The target is a bacterial anti-sigma factor antagonist.

Target sequence (residues cited without a prefix): MQIETTIRDGVSVTAISGRMDATTVSQFSEECQKLLESGAGRFIIDLGGLEYISSAGLRGILTMGKACRAKGAALAFCSMQSMVADMFKLSGFTSILNVFPTLEDALAGLR

Starting antibody Fv (heavy chain H: and light chain L:, each numbered sequentially): VH: QVQLQESGPGLVKPSETLSLTCTVSGFKSSHGSVHWVRQAPGKGLEWLGVIIFDDITDYNTPFTSRLTISVDTSKNQFSLKLSSVTAADTAVYYCARNDDGSREHWGQGTLVTVSS VL: EIVLTQSPDFQSVTPKEKVTITCRASQSVGNKLHWYQQKPDQSPKLLIKHRSERASGIPSRFSGSGSGTDFTLTINSLEAEDAATYYCQQLVFFGYTFGQGTKLEIK

All structures here are models, and every effect on binding is predicted from them rather than measured.

## Mutant 1

The mutations are L:Lys32Arg in CDR-L1 and L:Val92Tyr in CDR-L3. The lysine hydrogen-bonds to the target backbone at Thr94 and Leu97, while the valine has no lasting contact.

The calculation favors this mutant, which becomes the reference. L:Arg32 hydrogen-bonds to the backbone of Ser95 and Leu97 and lies against Ser95 and Ile96, and L:Tyr92 reaches Arg69. Elsewhere, H:Gly32 gains a backbone hydrogen bond with Leu90. The larger side chains probably bury more surface, though their contributions cannot be separated.

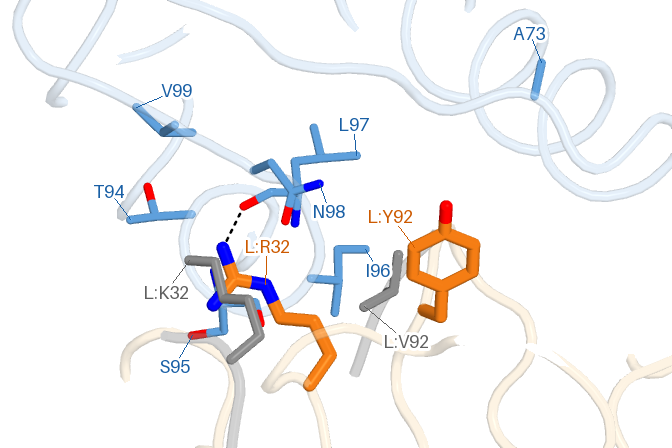
L:Lys32Arg and L:Val92Tyr near Ser95, Ile96 and Leu97, with old side chains gray, new ones orange and target residues blue. Dashes in these pictures mark polar contacts in a single prediction; the discussion ignores those that don't recur across predictions.

## Mutant 2

H:His31Ser changes a CDR-H1 residue that grazes Leu90. L:Phe94Leu replaces a CDR-L3 ring resting on the target's hydrophobic Leu62, Phe93 and Ile96.

The pair is disfavored. H:Ser31 makes no stable contact, and L:Leu94 meets Ile96 and Leu97 while its backbone hydrogen-bonds to Arg69. Leucine may be too small to span the patch that the ring covers.

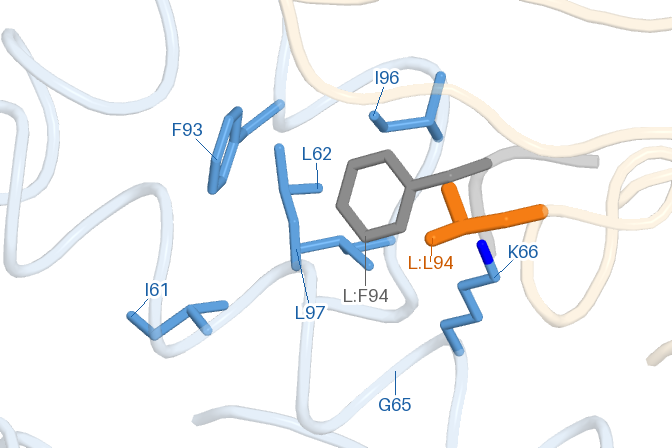
L:Phe94Leu beside target Leu62, Phe93, Ile96 and Leu97.

## Mutant 3

L:Phe94Leu again takes the ring off that patch, now alongside H:Gly101Glu in CDR-H3, where the glycine just brushes Ser95.

This combination is also disfavored. The binder shifts, L:Leu94 touches Leu62 and Ile96, and H:Glu101 finds no steady partner. Two setbacks sharing the leucine point toward the missing ring, although neither isolates it.

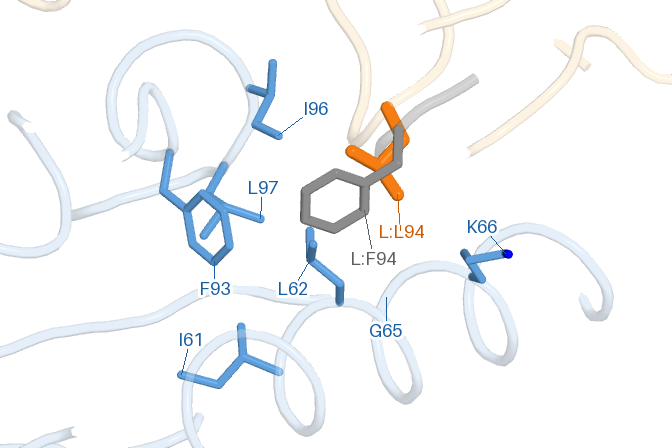
L:Phe94Leu with target Leu62, Gly65, Lys66 and Ile96.

## Mutant 4

H:Ser33Asp in CDR-H1 comes with H:Phe53Glu in CDR-H2. The serine lightly touches Ser91, and the phenylalanine sits against Leu58, Met87, Leu90 and Ser91.

The calculation strongly disfavors the mutant and gives no reliable binding arrangement. A plausible cause is the cost of stripping water from two carboxylates beside a largely nonpolar surface.

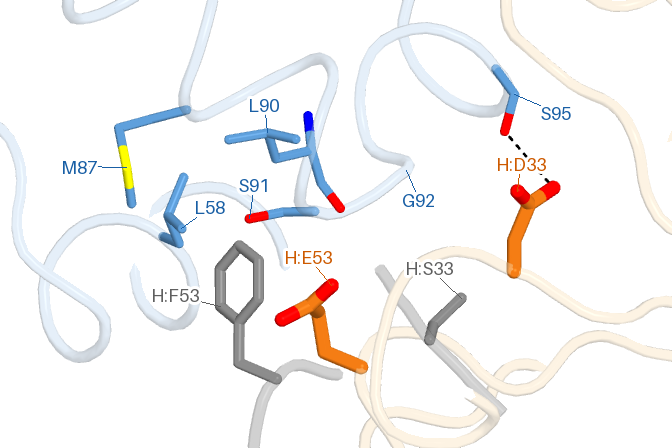
H:Phe53Glu and H:Ser33Asp near target Leu58, Met87, Leu90 and Ser91.

## Mutant 5

H:Asp58Asn neutralizes a CDR-H2 residue salt-bridged to Lys66, and H:Ser102Val alters a CDR-H3 position without regular target contact.

Together they are strongly disfavored, and the binder cannot be placed with confidence. Asparagine keeps roughly the shape of aspartate, so the charge may be what matters. The valine could also disturb its own loop.

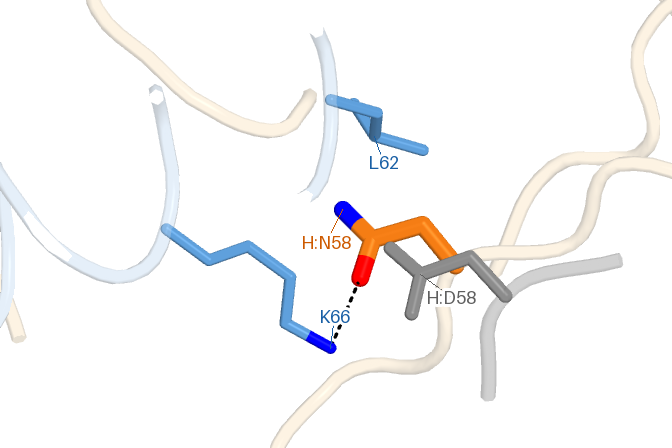
H:Asp58Asn beside target Leu62 and Lys66.

## Mutant 6

H:His31Ile replaces the histidine skimming Leu90, while L:Phe94Trp enlarges the ring on target Leu62, Phe93 and Ile96.

The mutant is disfavored relative to the reference. In a shifted pose, L:Trp94 lies along Gly65, Lys66 and Arg69, H:Ile31 has no lasting contact, and the H:Gly32 backbone bond is gone. The indole may be too bulky for the phenylalanine's hydrophobic site.

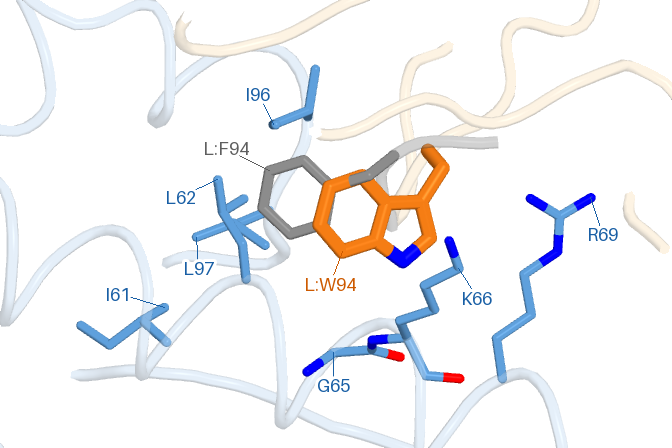
L:Phe94Trp with target Leu62, Gly65, Lys66 and Arg69.

## Mutant 7

Both L:Leu91Thr and L:Gly95Thr fall in CDR-L3. The leucine leans on Ile96, and the glycine only grazes Arg69.

The calculation disfavors them by a wide margin. L:Thr95 settles against Arg69, but L:Thr91 hardly reaches Ser95 and Ile96, and H:Gly32 loses its bond to Leu90. A shorter, more polar residue at L:91 probably gives up useful hydrophobic contact.

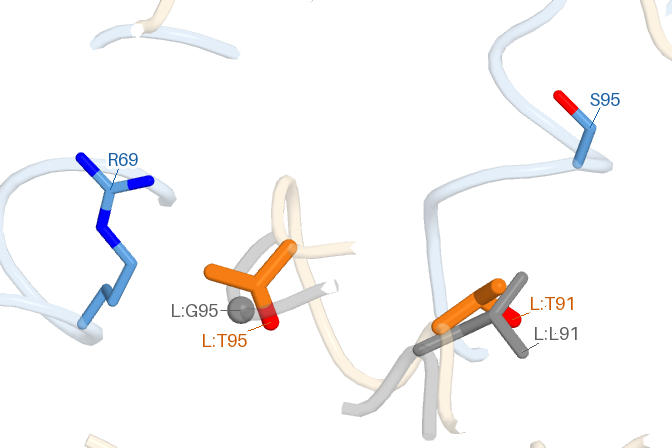
L:Leu91Thr and L:Gly95Thr near target Arg69 and Ser95, with the reference overlaid on the new pose.

## Mutant 8

H:Asp100Glu lengthens a CDR-H3 side chain lying against Lys89. L:Leu91Phe puts a ring where leucine meets Ile96.

This pair is disfavored. L:Phe91 contacts Ser95 and Ile96, but H:Glu100 has no stable partner, and the H:Gly32 bond disappears again. The heavy-chain losses may outweigh whatever the ring adds.

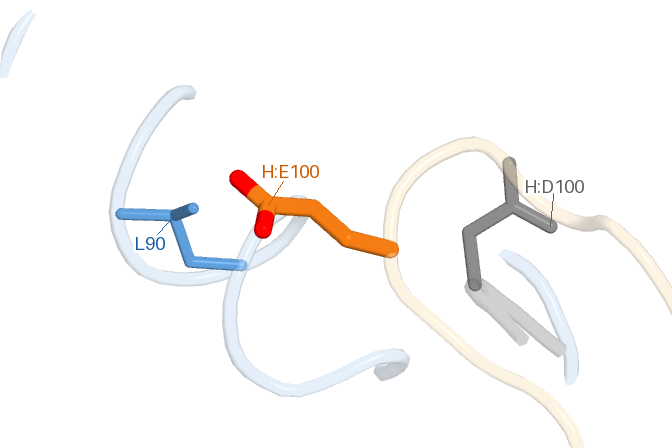
H:Asp100Glu near target Leu90, with the reference overlaid on the new pose.

## Mutant 9

H:Asp55Leu changes a CDR-H2 residue whose backbone hydrogen-bonds to Arg59. L:Phe93Ala trims a CDR-L3 residue that contacts Gly65, Leu75 and Leu97 and shares a backbone hydrogen bond with Ile96.

The mutant is heavily disfavored, with no trustworthy model of the complex. Backbone bonds could survive either mutation, so suspicion falls on the lost aromatic surface or the lost negative charge near Arg59.

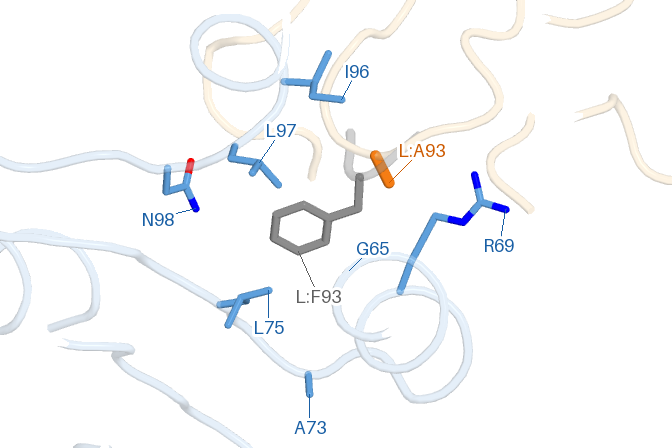
L:Phe93Ala, overlaid on the reference pose, near target Gly65, Leu75 and Leu97.

## Mutant 10

L:Leu91Thr returns, this time with L:Gly95Ser, replacing the leucine on Ile96 and the glycine at the edge of Arg69.

Again the calculation strongly disfavors the change, and now the pose is uncertain. A smaller residue at L:95 offers no rescue. Either L:91 needs its leucine or the loop relies on glycine's backbone freedom, or perhaps both.

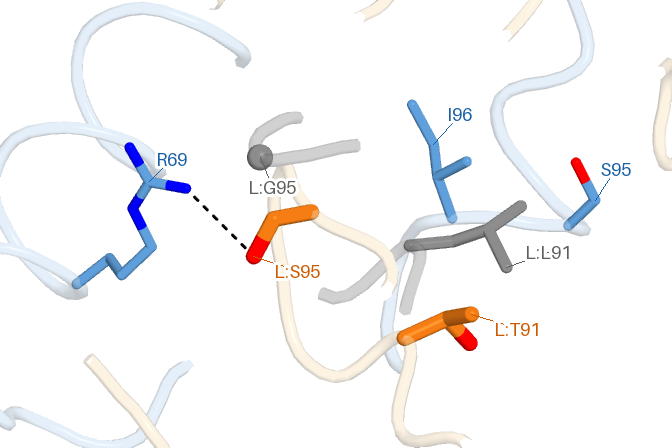
L:Leu91Thr and L:Gly95Ser with target Arg69, Ser95 and Ile96.

## Mutant 11

H:Phe53Ile swaps the ring on Leu58, Met87, Leu90 and Ser91 for a branched hydrophobe. H:Ser102Asn changes a serine with no persistent contact.

The result is disfavored. The binder moves, and H:Ile53 touches target Leu58, Ser91 and Phe93 but misses Met87 and Leu90. H:Asn102 stays unengaged, and H:Asp58 trades Lys66 for Arg69 as its salt-bridge partner. Hydrophobicity alone may not replace the ring's reach.

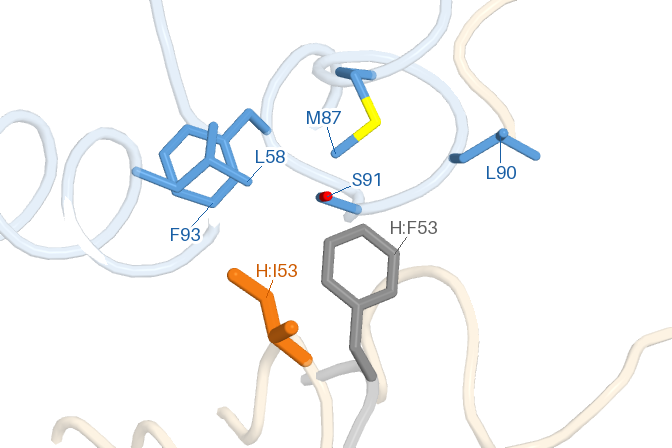
H:Phe53Ile among target Leu58, Met87, Leu90, Ser91 and Phe93.

## Mutant 12

H:Ile52Asp puts an acid where CDR-H2 rests on Ser91. H:Asn98Pro replaces a CDR-H3 residue with no steady contact in the reference.

These mutations are strongly disfavored, leaving no dependable pose to interpret. Burying a charge could be costly, and proline could distort the base of CDR-H3.

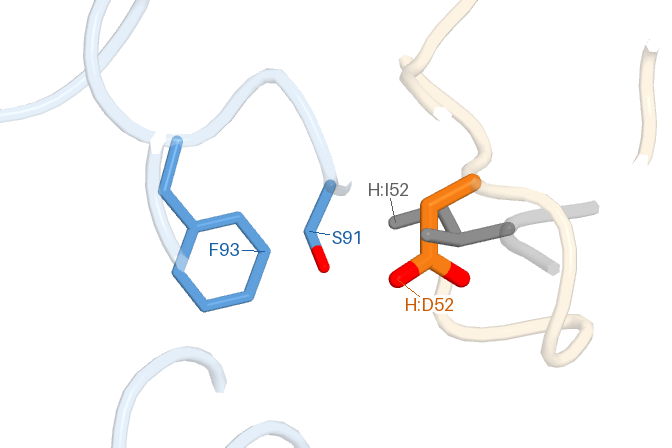
H:Ile52Asp beside target Ser91 and Phe93.

## Mutant 13

L:Leu91Trp enlarges the residue on Ile96, while L:Phe93His puts a smaller, polar ring in place of the one against Gly65, Leu75 and Leu97.

The calculation disfavors this mutant. With the pose altered, L:Trp91 covers Thr94, Ser95 and Ile96, whereas L:His93 rests only on Ala74. Extra bulk at L:91 may displace the binder, or histidine may suit the nonpolar site poorly.

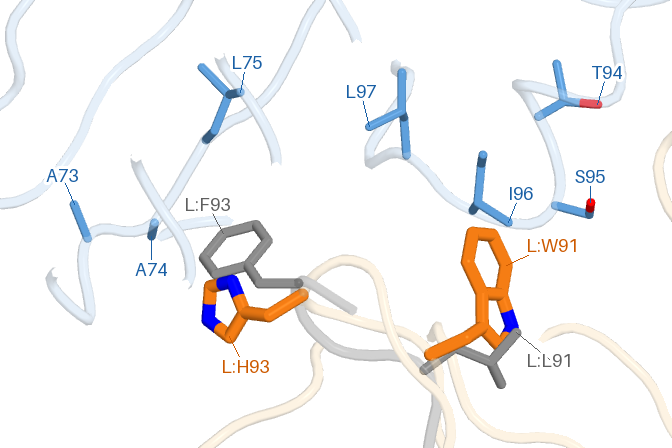
L:Phe93His and L:Leu91Trp near target Ala74, Ser95 and Ile96, with the reference overlaid on the new pose.

## Mutant 14

H:Ile52Leu and H:Ile56Met exchange two CDR-H2 isoleucines for other hydrophobes. The first touches Ser91, and the second Ser55, Leu58 and Arg59.

The pair is strongly favored and becomes the reference. The pose shifts, placing H:Leu52 against target Gly92, Phe93 and Ile96. H:Met56 keeps the earlier partners and adds Leu62 and Phe93. H:Ser33 and H:His35 gain hydrogen bonds to Ser95, although H:Phe53 leaves Leu58, Met87 and Leu90.

Unlike isoleucine, neither new residue branches next to the backbone, which may let them settle further into the hydrophobic patch. The credit belongs to the two jointly.

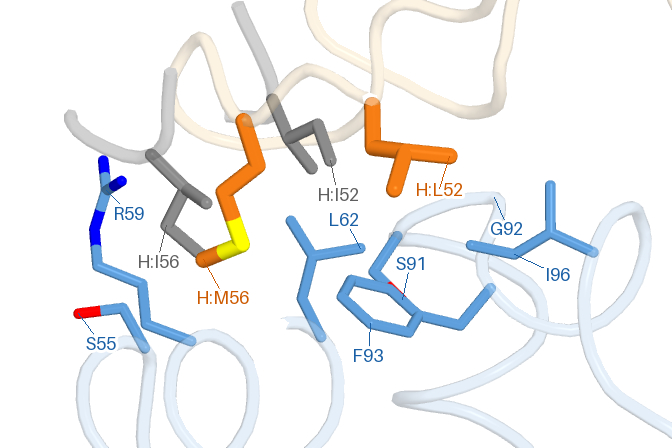
H:Ile56Met and H:Ile52Leu with target Arg59, Leu62, Gly92, Phe93 and Ile96.

## Mutant 15

H:Leu52Tyr replaces the leucine on target Gly92, Phe93 and Ile96. L:Phe94Tyr adds a hydroxyl to a ring that now contacts Leu62, Gly65, Lys66, Arg69 and Ile96.

The calculation strongly disfavors the mutant. H:Tyr52 meets target Leu62, Phe93 and Ile96, while L:Tyr94 exchanges Leu62 for Leu97. H:Ser33 loses Gly92 and its bond to Ser95, and H:Val50 loses Ile96. The tyrosines probably crowd a snug interface or bring hydroxyls into nonpolar surroundings.

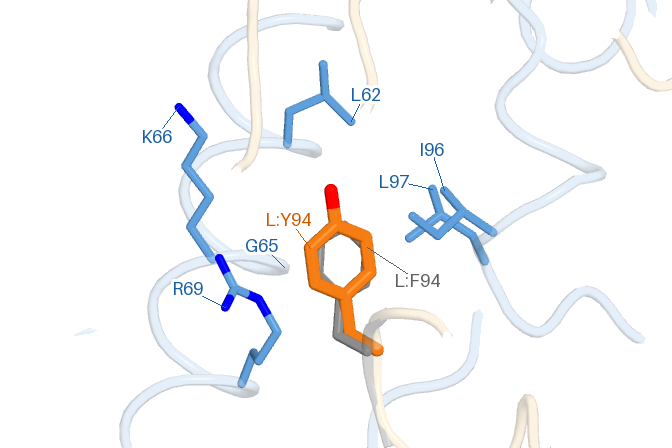
L:Phe94Tyr among target Leu62, Lys66, Arg69, Ile96 and Leu97.

## The final design

Mutant 14 is the best overall and is strongly favored over the start, with a confidently predicted interface. It carries L:Lys32Arg, L:Val92Tyr, H:Ile52Leu and H:Ile56Met.

Final sequence: VH: QVQLQESGPGLVKPSETLSLTCTVSGFKSSHGSVHWVRQAPGKGLEWLGVILFDDMTDYNTPFTSRLTISVDTSKNQFSLKLSSVTAADTAVYYCARNDDGSREHWGQGTLVTVSS VL: EIVLTQSPDFQSVTPKEKVTITCRASQSVGNRLHWYQQKPDQSPKLLIKHRSERASGIPSRFSGSGSGTDFTLTINSLEAEDAATYYCQQLYFFGYTFGQGTKLEIK

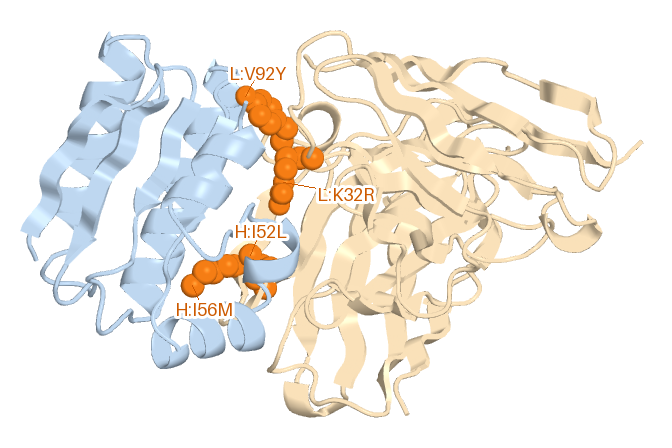
The final complex, with the target pale blue, the binder pale orange and side chains that differ from the start as orange spheres.

The predictions favor covering target Leu62, Phe93 and Ile96 with well-fitted hydrophobes: leucine at H:52, methionine at H:56 and phenylalanine at L:94. They also favor keeping H:Phe53 on Ser91 and L:Phe93 along Gly72 to Ala74, together with L:Leu91 and L:Gly95.

Around that core, the preferred model pairs acids with the target's basic residues, H:Asp54 with Arg59 and H:Asp58 with Arg69. Polar H:Ser33 and H:His35 hydrogen-bond to Ser95, and the H:Gly32 backbone to Leu90. Large side chains extend the rim, with L:Arg32 reaching Asn98 and Phe100, and L:Tyr92 reaching Ala74 and Leu110.

Since every mutant changes two residues, single-position lessons remain inferences. Still, the predictions argue against acids at H:52 or H:53, neutralizing H:Asp58, shrinking the interface phenylalanines, and bulkier aromatics at H:52, L:91 or L:94.